How does a binder take hold of a surface made of short strands and loops, where prolines, glycines and other small residues lie among a scattering of charges? That is the problem posed by this site on a DUF2190 family protein from Chromobacterium, and the binder here is a nanobody. Nothing below is measured; structures and outcomes alike are computed predictions.

Target sequence: MRNKIYNGDTLTLPAPYDVLSGDPVLIGNLFLVASVGAKKGEPFSGEAEGAFNLPKDPALVVAVGDLIYLDPATRVCVAKAAGKHLIGAAIAPTGNGAGTVAVRLNATTTMVAA

Starting nanobody: AVQLQASGGGFVQPGGSLRLSCAASGFTFEDYIMGWFRQAPGKEREFVSYIFRPGGTTYYEDSVKGRFTISRDNSKNTVYLQMNSLRAEDTATYYCAAISPSGYYIPPEKYWGQGTQVTVSS

Structure prediction before any mutation:
């Protein structure tokens, strides 16, 4: 296949800001979880697929299979609301007061809620 | 080994202020979500506040919003809780917590310090 660059499940891109390993990273509608961090402007490696523990608004209560949205300003998982980016679905329940949510990424571009 | 040393508790009158500190060691401090929890006698430990990494978004339990402020100093490996306008219902043992951002556990491992007692009484 002559037009394939690579598999696309892991990307190396210029960091849009300083990035640590494990950080949610949003570049337009491209959502990644950093596997290797970098300073802004330097290349980082990010995973576009897989399941990850991500930071969540402690008020968010989810069951397995609930859709998970990311706030583009805070990069924290939140409930569906206008301007938030769909990134995947929960793979475990998590309740009020918890600081993380386990998310399986949808492995596509994000969809911004209306 | 992960170590968290909370301090700054004490006795205070209603409406008073206290500042709690939690010194951390044994991990890369800036990688962790830091938080405060509290436990009153006979009650379950409850979430008070989180500060996300690095020096990021903060969240508060509803009853402390506007009165408590969490902050962190990554250069000193220390998280703080400024508690203003204290009320009798804030009486509890306060614990700082560190949440690992990585690993295979669901939920991630959470590490606790020794608590510091806060007592609000006239």
């Amino acid at each position: 296949m002559r037009n394939k660059i690579y598999n696309g499940d892991t990307l190396t891109l210029p960091a849009p800001y300083d990035v640590l390993s494990g950080d949610p990273v949003l570049i337009g509608n491209l959502f990644l979880v950093a596997s290797v961090g970098a300073k802004k402007g330097e290349p980082f490696s990010g995973e576009a697929e897989g399941a990850f523990n991500l930071p969540k608004d402690p008020a968010l209560v989810v069951a397995v299979g609930d859709l998970i949205y990311l706030d583009p300003a805070t990069r924290v998982c939140v409930a569906k609301a206008a301007g938030k980016h769909l990134i995947g679905a929960a793979i475990a329940p998590t309740g009020n007061g918890a600081g993380t949510v386990a998310v399986r990424l949808n492995a596509t571009t994000t969809m911004v809620a209306a | 080994a992960v170590q968290l040393q909370a301090s700054g508790g004490g006795f205070v009158q209603p409406g008073g202020s206290l500042r709690l500190s939690c010194a951390a060691s044994g991990f890369t401090f800036e990688d962790y979500i830091m938080g405060w929890f509290r436990q009153a006698p006979g009650k379950e430990r409850e979430f008070v506040s989180y500060i996300f990494r690095p020096g990021g978004t903060t969240y508060y339990e509803d009853s402390v919003k506007g009165r408590f402020t969490i902050s962190r100093d990554n250069s000193k490996n220390t998280v703080y809780l400024q508690m203003n306008s204290l009320r009798a219902e804030d009486t509890a043992t306060y614990y700082c917590a560190a949440i690992s951002p990585s690993g295979y556990y669901i939920p991630p491992e959470k590490y606790w310090g020794q608590g510091t007692q806060v007592t609000v009484s006239s």

Residues are numbered sequentially along each chain, not by an antibody scheme. Each step makes substitutions in the current lead, the best nanobody so far.

Q: The binder's CDR2 sets Phe52 against target Pro55, Lys56 and Val76, and Thr57 against target Thr74. Its Arg53 forms a salt bridge with target Asp23 and a hydrogen bond to the backbone of target Ser21. Hypothetically, would Phe52Ile + Arg53Asn + Thr57His make binding worse or better?

A: Far worse, by prediction. The variant has no reliable placement on the target. Losing an aromatic ring and a charge pair may be responsible, but the three effects cannot be separated.

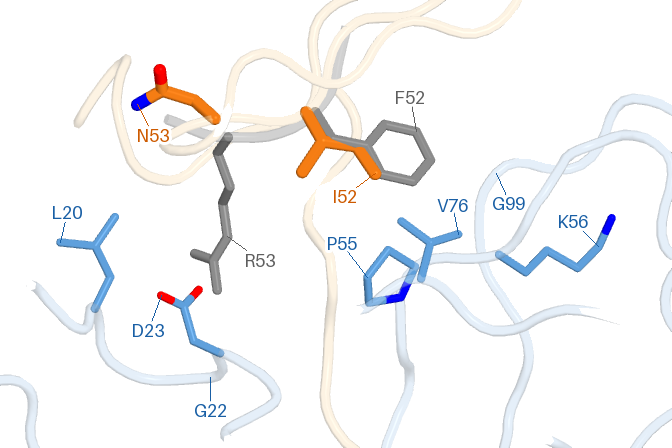
Phe52Ile and Arg53Asn laid onto the earlier pose, with old side chains gray, new ones orange, and target residues including Asp23, Pro55 and Val76 blue. Throughout, dashed lines are the polar contacts of just the one model drawn; some don't hold up in repeat predictions, and the text doesn't count them.

Q: Binder Phe52 lies against target Pro55, Lys56 and Val76. Would Phe52Tyr hurt the binder's grip?

A: No, it is predicted to improve it, and Tyr52 enters the current lead. The ring keeps its neighbors and adds hydrogen bonds to the target backbone at Lys56 and Gly99. The new hydroxyl probably helps anchor CDR2, at least in this version of the loop.

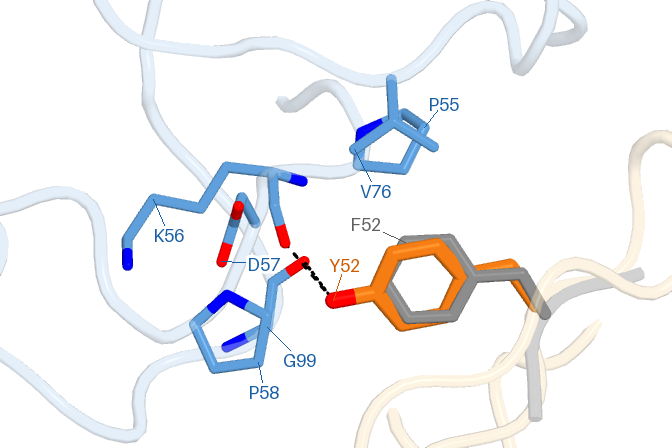
Phe52Tyr among target Pro55, Lys56, Val76 and Gly99.

Q: Binder Tyr50 rests on target Pro58, Ala98 and Gly99 and hydrogen-bonds to the target backbone at Gly97 and Gly99. Binder Arg53 engages target Ser21, Gly22 and Asp23, while binder Ile106 meets target Ile91 and Ala102. Should I prioritize Tyr50Gln + Arg53Lys + Ile106Asp when choosing binders to make?

A: No, deprioritize it; predicted binding falls sharply, and the new contacts are uncertain. Removing a ring and placing a carboxylate beside nonpolar residues could both be costly, though no substitution is isolated.

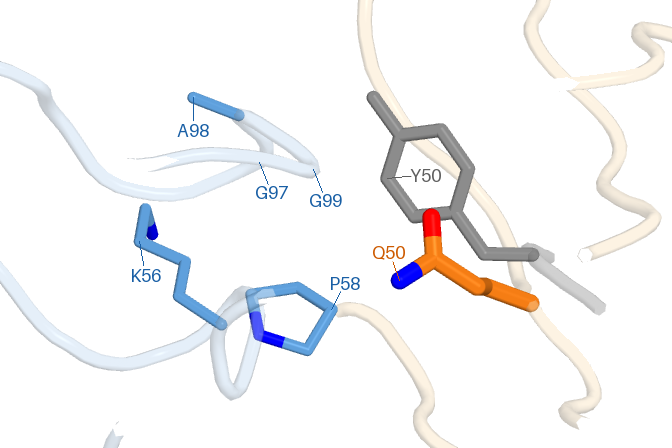
Tyr50Gln beside target Pro58, Gly97, Ala98 and Gly99.

Q: Pro108, in the binder's CDR3, sits against target Asn53 and Thr100. Would Pro108Ser make this a worse binder or a better one?

A: Much worse in the model, which finds no convincing complex. Serine may lack both the contact surface and the backbone restraint of the proline ring.

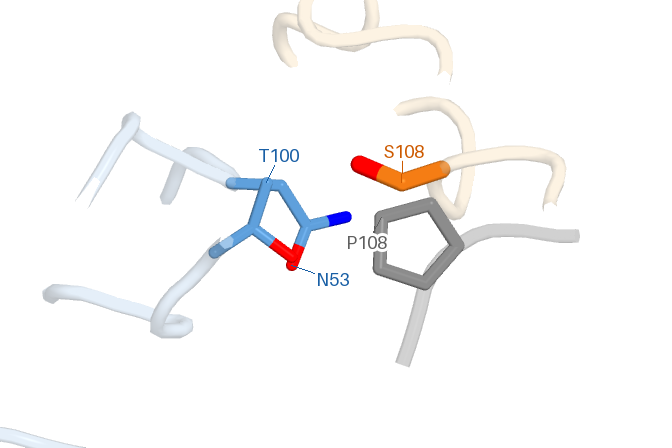
Pro108Ser with target Asn53 and Thr100.

Q: Binder Tyr52 contacts target Pro55, Lys56 and Val76 and bonds to the target backbone at Lys56 and Gly99. Would Tyr52Asn loosen the binder's hold?

A: Yes, it is expected to weaken binding greatly. No dependable bound arrangement emerges. Asparagine can form hydrogen bonds, but it is probably too short to replace the ring.

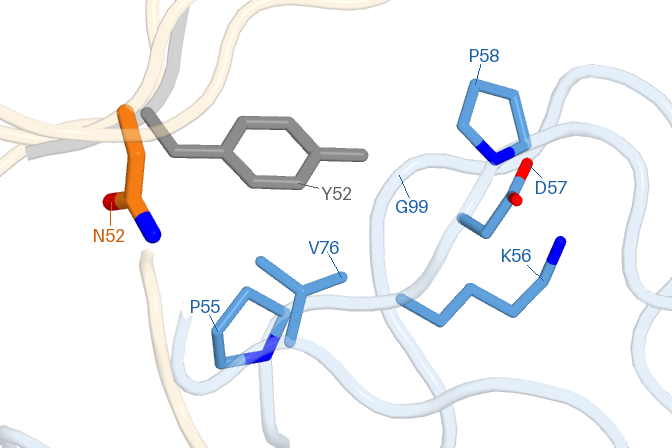
Tyr52Asn laid onto the earlier pose, near target Pro55, Lys56, Val76 and Gly99.

Q: Binder Pro108 has target Asn53 and Thr100 as its partners. Does Pro108Leu deserve priority?

A: No, modelled binding drops steeply, leaving no trustworthy contacts to inspect. Since a larger nonpolar residue fares as poorly as serine, proline's shape or rigidity seems to matter more than hydrophobicity.

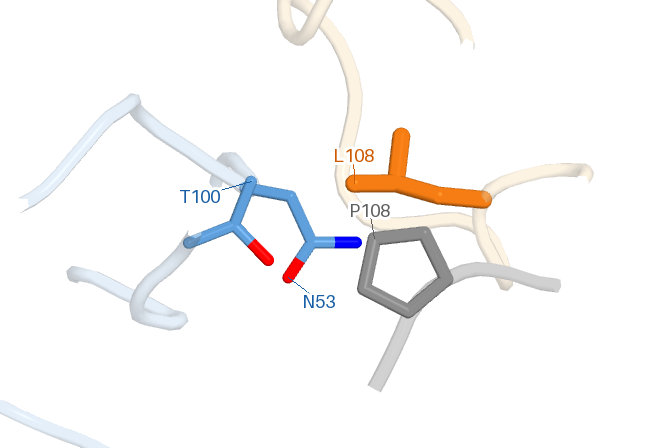
Pro108Leu next to target Asn53 and Thr100.

Q: Suppose that same proline, against target Asn53 and Thr100, undergoes Pro108Thr. Is binding worse or better?

A: Worse, as computed. Threonine still touches target Asn53 and hydrogen-bonds to it, but the contact with target Thr100 is gone. Its compact, branched shape may imitate proline better than serine or leucine does, yet the new bond apparently cannot repay the loss. The current lead keeps Pro108.

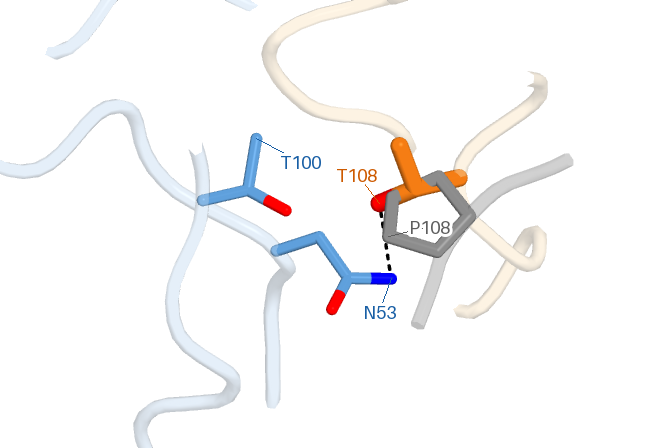
Pro108Thr facing target Asn53 and Thr100.

Q: Binder Gly55 grazes target Arg75, binder Thr57 leans on target Thr74, and binder Pro101, in CDR3, has no consistent partner. Would Gly55Gln + Thr57Pro + Pro101Val hurt the grip?

A: No, the predicted grip improves, and all three join the current lead. Pro57 contacts target Val76 as well as Thr74, Gln55 makes no lasting contact, and Val101 only brushes target Asn53. Binder Arg53 also gains a contact with target Leu20. A better-seated, stiffer CDR2 is a plausible reason, but the credit belongs to the set.

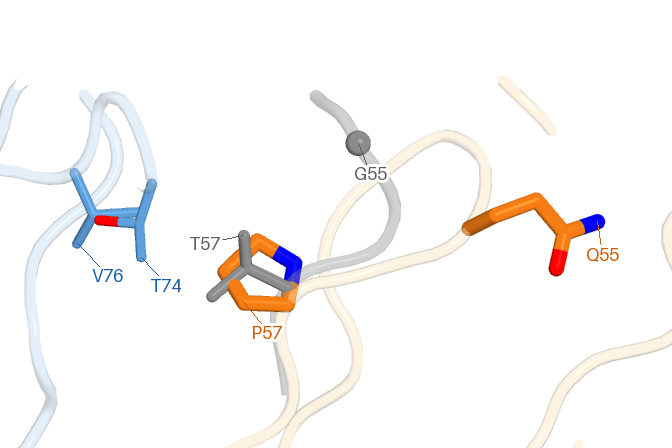
Thr57Pro and Gly55Gln with target Thr74 and Val76.

Q: Binder Tyr52 now covers target Pro55 and Val76, still bonding to the target backbone at Lys56 and Gly99. Should I put Tyr52Arg high on my list?

A: No, move it down; computed binding falls a long way. The model cannot place this variant with any assurance. Arginine offers length and hydrogen-bond donors, but a flexible, charged chain probably suits this largely nonpolar patch less than an aromatic ring does.

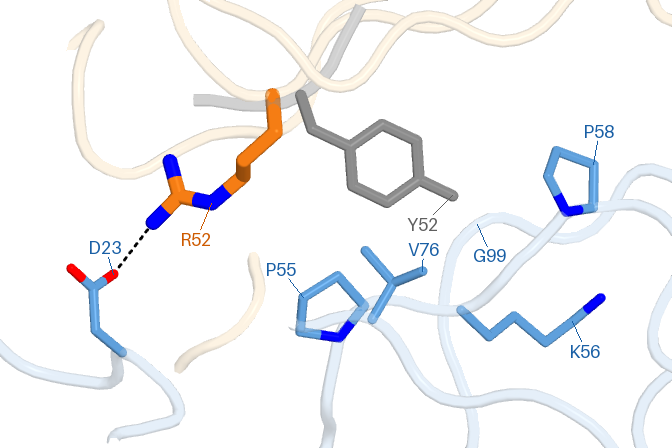
Tyr52Arg amid target Asp23, Pro55, Lys56 and Val76.

Q: Binder Arg53 lies along target Leu20, bonds to the backbone of target Ser21 and pairs with target Asp23. Hypothetically, is Arg53Trp worse at binding or better?

A: Worse, the prediction says. Tryptophan trades those interactions for contact with target Pro24. Binder Ile33 picks up target Pro55, while binder Pro54 loses target Leu20. The added nonpolar contact seemingly cannot replace the salt bridge and hydrogen bond.

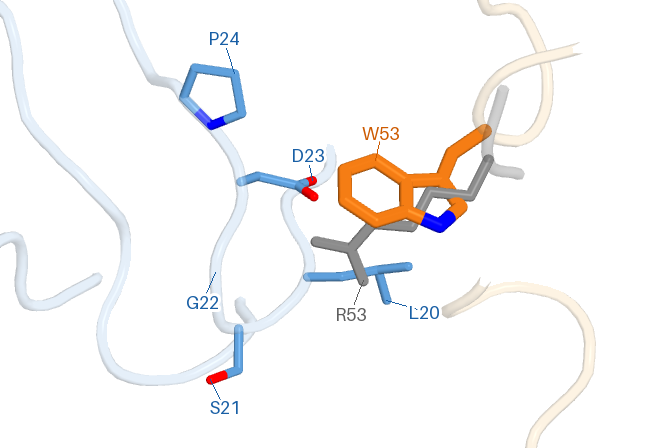
Arg53Trp along the target stretch from Leu20 to Pro24.

Q: Glu30, in the binder's CDR1, only skims target Leu20. Would Glu30Ile weaken the binder's hold?

A: No, predicted binding holds about steady, and the current lead is unchanged. Isoleucine makes the same marginal contact, presumably too far out to bury much surface.

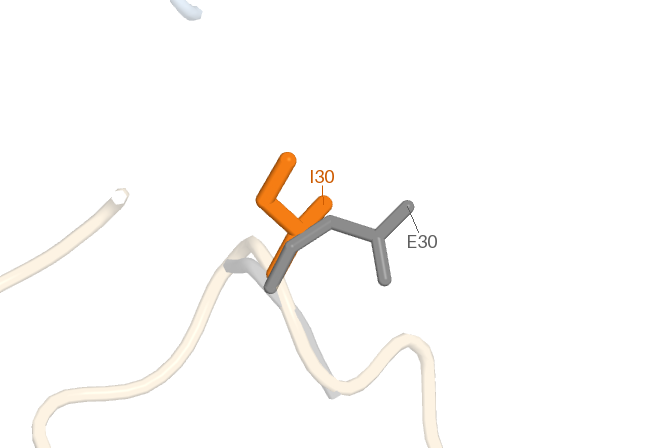
Glu30Ile, with no target residue near enough to draw.

Q: Binder Tyr52 has its ring on target Pro55 and Val76 and its hydrogen bonds to target Lys56 and Gly99. Should I prioritize the reversal, Tyr52Phe?

A: No particular reason to; expected binding is about the same, so Tyr52 stays. Phenylalanine loses the hydrogen bonds but touches target Pro55, Lys56, Val76 and Gly99. The contacts do not explain why the hydroxyl helps in the starting design and hardly matters here. The ring appears to be the constant need, with the hydroxyl's value depending on its surroundings.

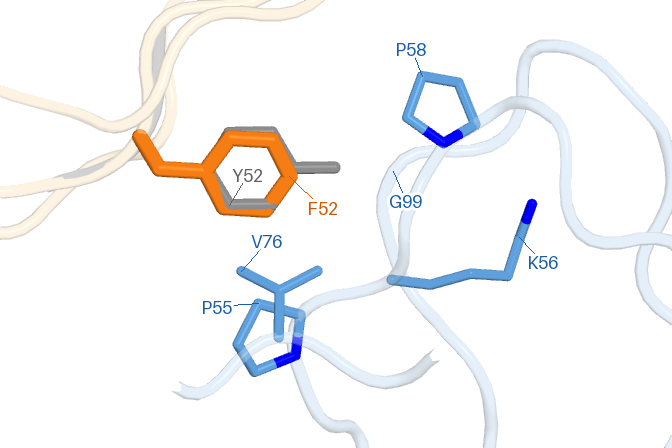
Tyr52Phe among target Pro55, Lys56, Val76 and Gly99.

Q: Binder Tyr50 spans target Pro58, Ala98 and Gly99, with hydrogen bonds to the target backbone at Gly97 and Gly99. Would Tyr50Gly leave binding worse or better?

A: Worse, according to the model. Glycine keeps no regular contact with the target, although binder Tyr52 settles against target Lys56 again. Deleting the side chain probably leaves a gap and deprives the target loop of its hydrogen-bond partner.

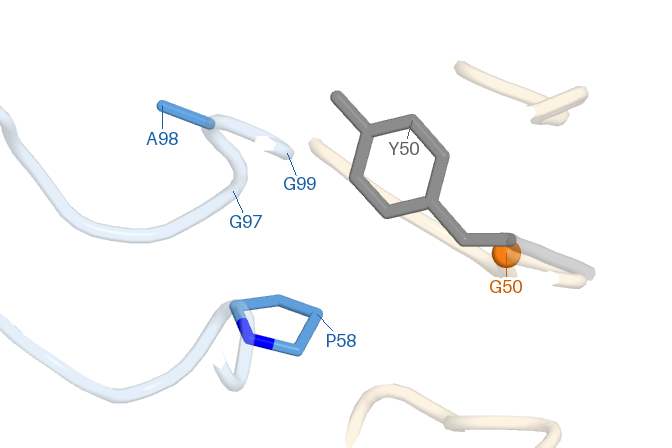
Tyr50Gly opposite target Pro58, Gly97, Ala98 and Gly99.

Q: Binder Glu30 has only its glancing contact with target Leu20. Would Glu30Asp hurt the grip?

A: No, binding is expected to stay roughly level, and the current lead retains Glu30. Aspartate brushes target Leu20 just as lightly. With both a shorter acid and a nonpolar residue tolerated, this position looks peripheral.

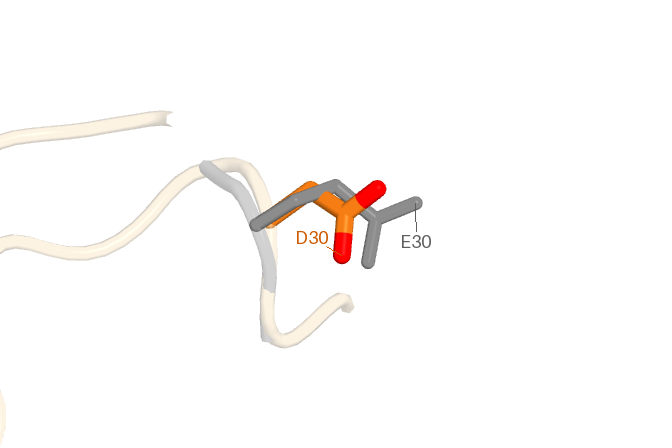
Glu30Asp, with no target residue within drawing range.

Q: Ile33, in the binder's CDR1, scarcely reaches target Gly99 and Thr100. Should Ile33Tyr be a priority to make?

A: Yes, prioritize it; predicted binding rises, and Tyr33 is carried forward. It rests against target Pro55 and Thr100, suggesting that the longer, flat side chain fills space that isoleucine leaves open. The gain comes even though binder Pro54 loses contact with target Leu20, and binder Ile106 with target Ile91.

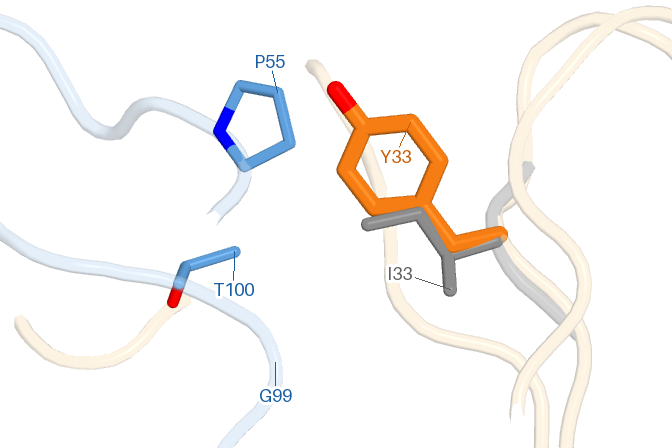
Ile33Tyr beside target Pro55, Gly99 and Thr100.

Q: Binder Tyr33 meets target Pro55 and Thr100. Binder Tyr52 touches target Pro55 and Gly99 and bonds to the target backbone, while binder Tyr105 uses its own backbone to hydrogen-bond with target Asn53. Would Tyr33Glu + Tyr52Val + Tyr105Leu bind worse or better?

A: Far worse, by computation, with no credible binding geometry. Stripping both rings from around target Pro55 is a likely cause, though each substitution's share is unknown.

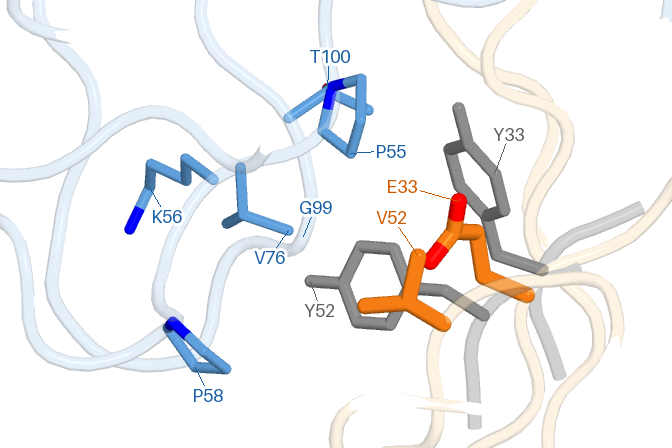
Tyr52Val and Tyr33Glu near target Pro55, Lys56, Gly99 and Thr100.

Q: Binder Glu30 grazes target Leu20, binder Asp31 has no stable partner, and binder Tyr59, in CDR2, lies across target Asp57, Pro58 and Val76. Would Glu30Arg + Asp31Glu + Tyr59Arg damage the binder's hold?

A: Yes, modelled binding weakens severely, and where the variant would sit is unclear. Because the CDR1 positions contribute little contact, losing the Tyr59 ring is the natural suspect, but it is not tested alone.

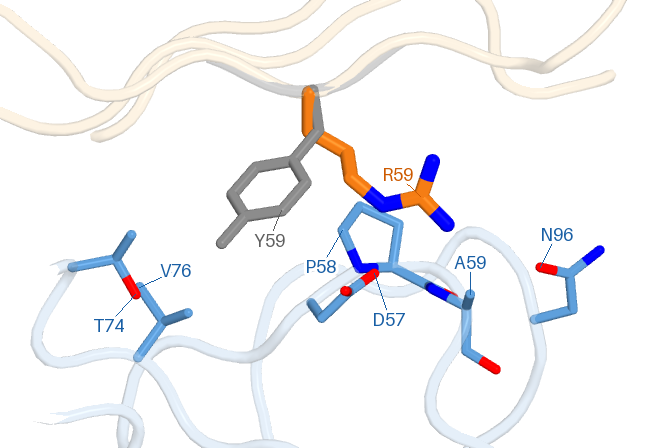
Tyr59Arg laid onto the earlier pose, by target Asp57, Pro58 and Val76.

Q: Binder Pro54 now makes no persistent contact, binder Tyr59 covers target Asp57, Pro58 and Val76, and binder Pro108 meets target Asn53 and Thr100. Should I prioritize Pro54Ser + Tyr59Arg + Pro108Ala?

A: No, set it aside; predicted binding falls heavily, and no well-defined complex results. Tyr59Arg recurs from the previous step, and every single substitution tried at Pro108 is unfavorable, so either could contribute. Replacing Pro54 might also loosen CDR2.

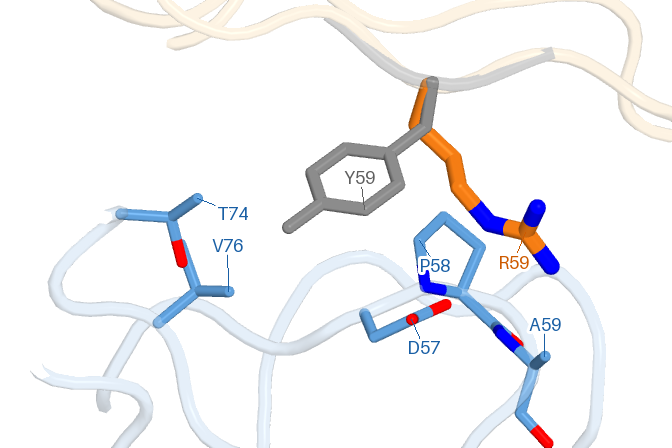
Tyr59Arg superimposed on the earlier pose, with target Asp57, Pro58, Thr74 and Val76.

The best design overall carries Ile33Tyr + Phe52Tyr + Gly55Gln + Thr57Pro + Pro101Val. It is predicted to bind far better than the starting nanobody, with moderate confidence in the modelled interface.

Final nanobody: AVQLQASGGGFVQPGGSLRLSCAASGFTFEDYYMGWFRQAPGKEREFVSYIYRPQGPTYYEDSVKGRFTISRDNSKNTVYLQMNSLRAEDTATYYCAAISVSGYYIPPEKYWGQGTQVTVSS

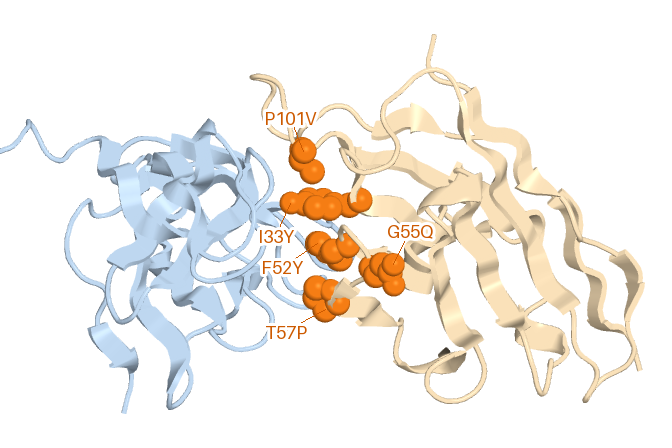
The whole final complex, with the target pale blue, the binder pale orange, and side chains that differ from the start as orange spheres.

The predictions favor a binder that lays aromatic rings around target Pro55 and Pro58 and offers hydrogen bonds to the nearby backbone. Binder Tyr33, Tyr50 and Tyr52 have support from single substitutions, and phenylalanine serves about as well at position 52 in one setting. Binder Tyr59 and framework Phe47 complete the cluster, although the first is changed only in combinations and the second never.

Around those rings, the model prefers arginine at binder position 53, facing target Asp23, and proline at 108, against target Asn53 and Thr100. Binder Pro57, over target Thr74 and Val76, is favored as part of a set with Gln55 and Val101. The backbone of binder Tyr105 and the nonpolar side chain of Ile106 add contacts whose separate worth is untested, while position 30 tolerates isoleucine or aspartate without gain. To preserve predicted binding, avoid trading the interface rings for small or charged side chains, giving up the salt bridge for bulk, or replacing the binder's Pro108.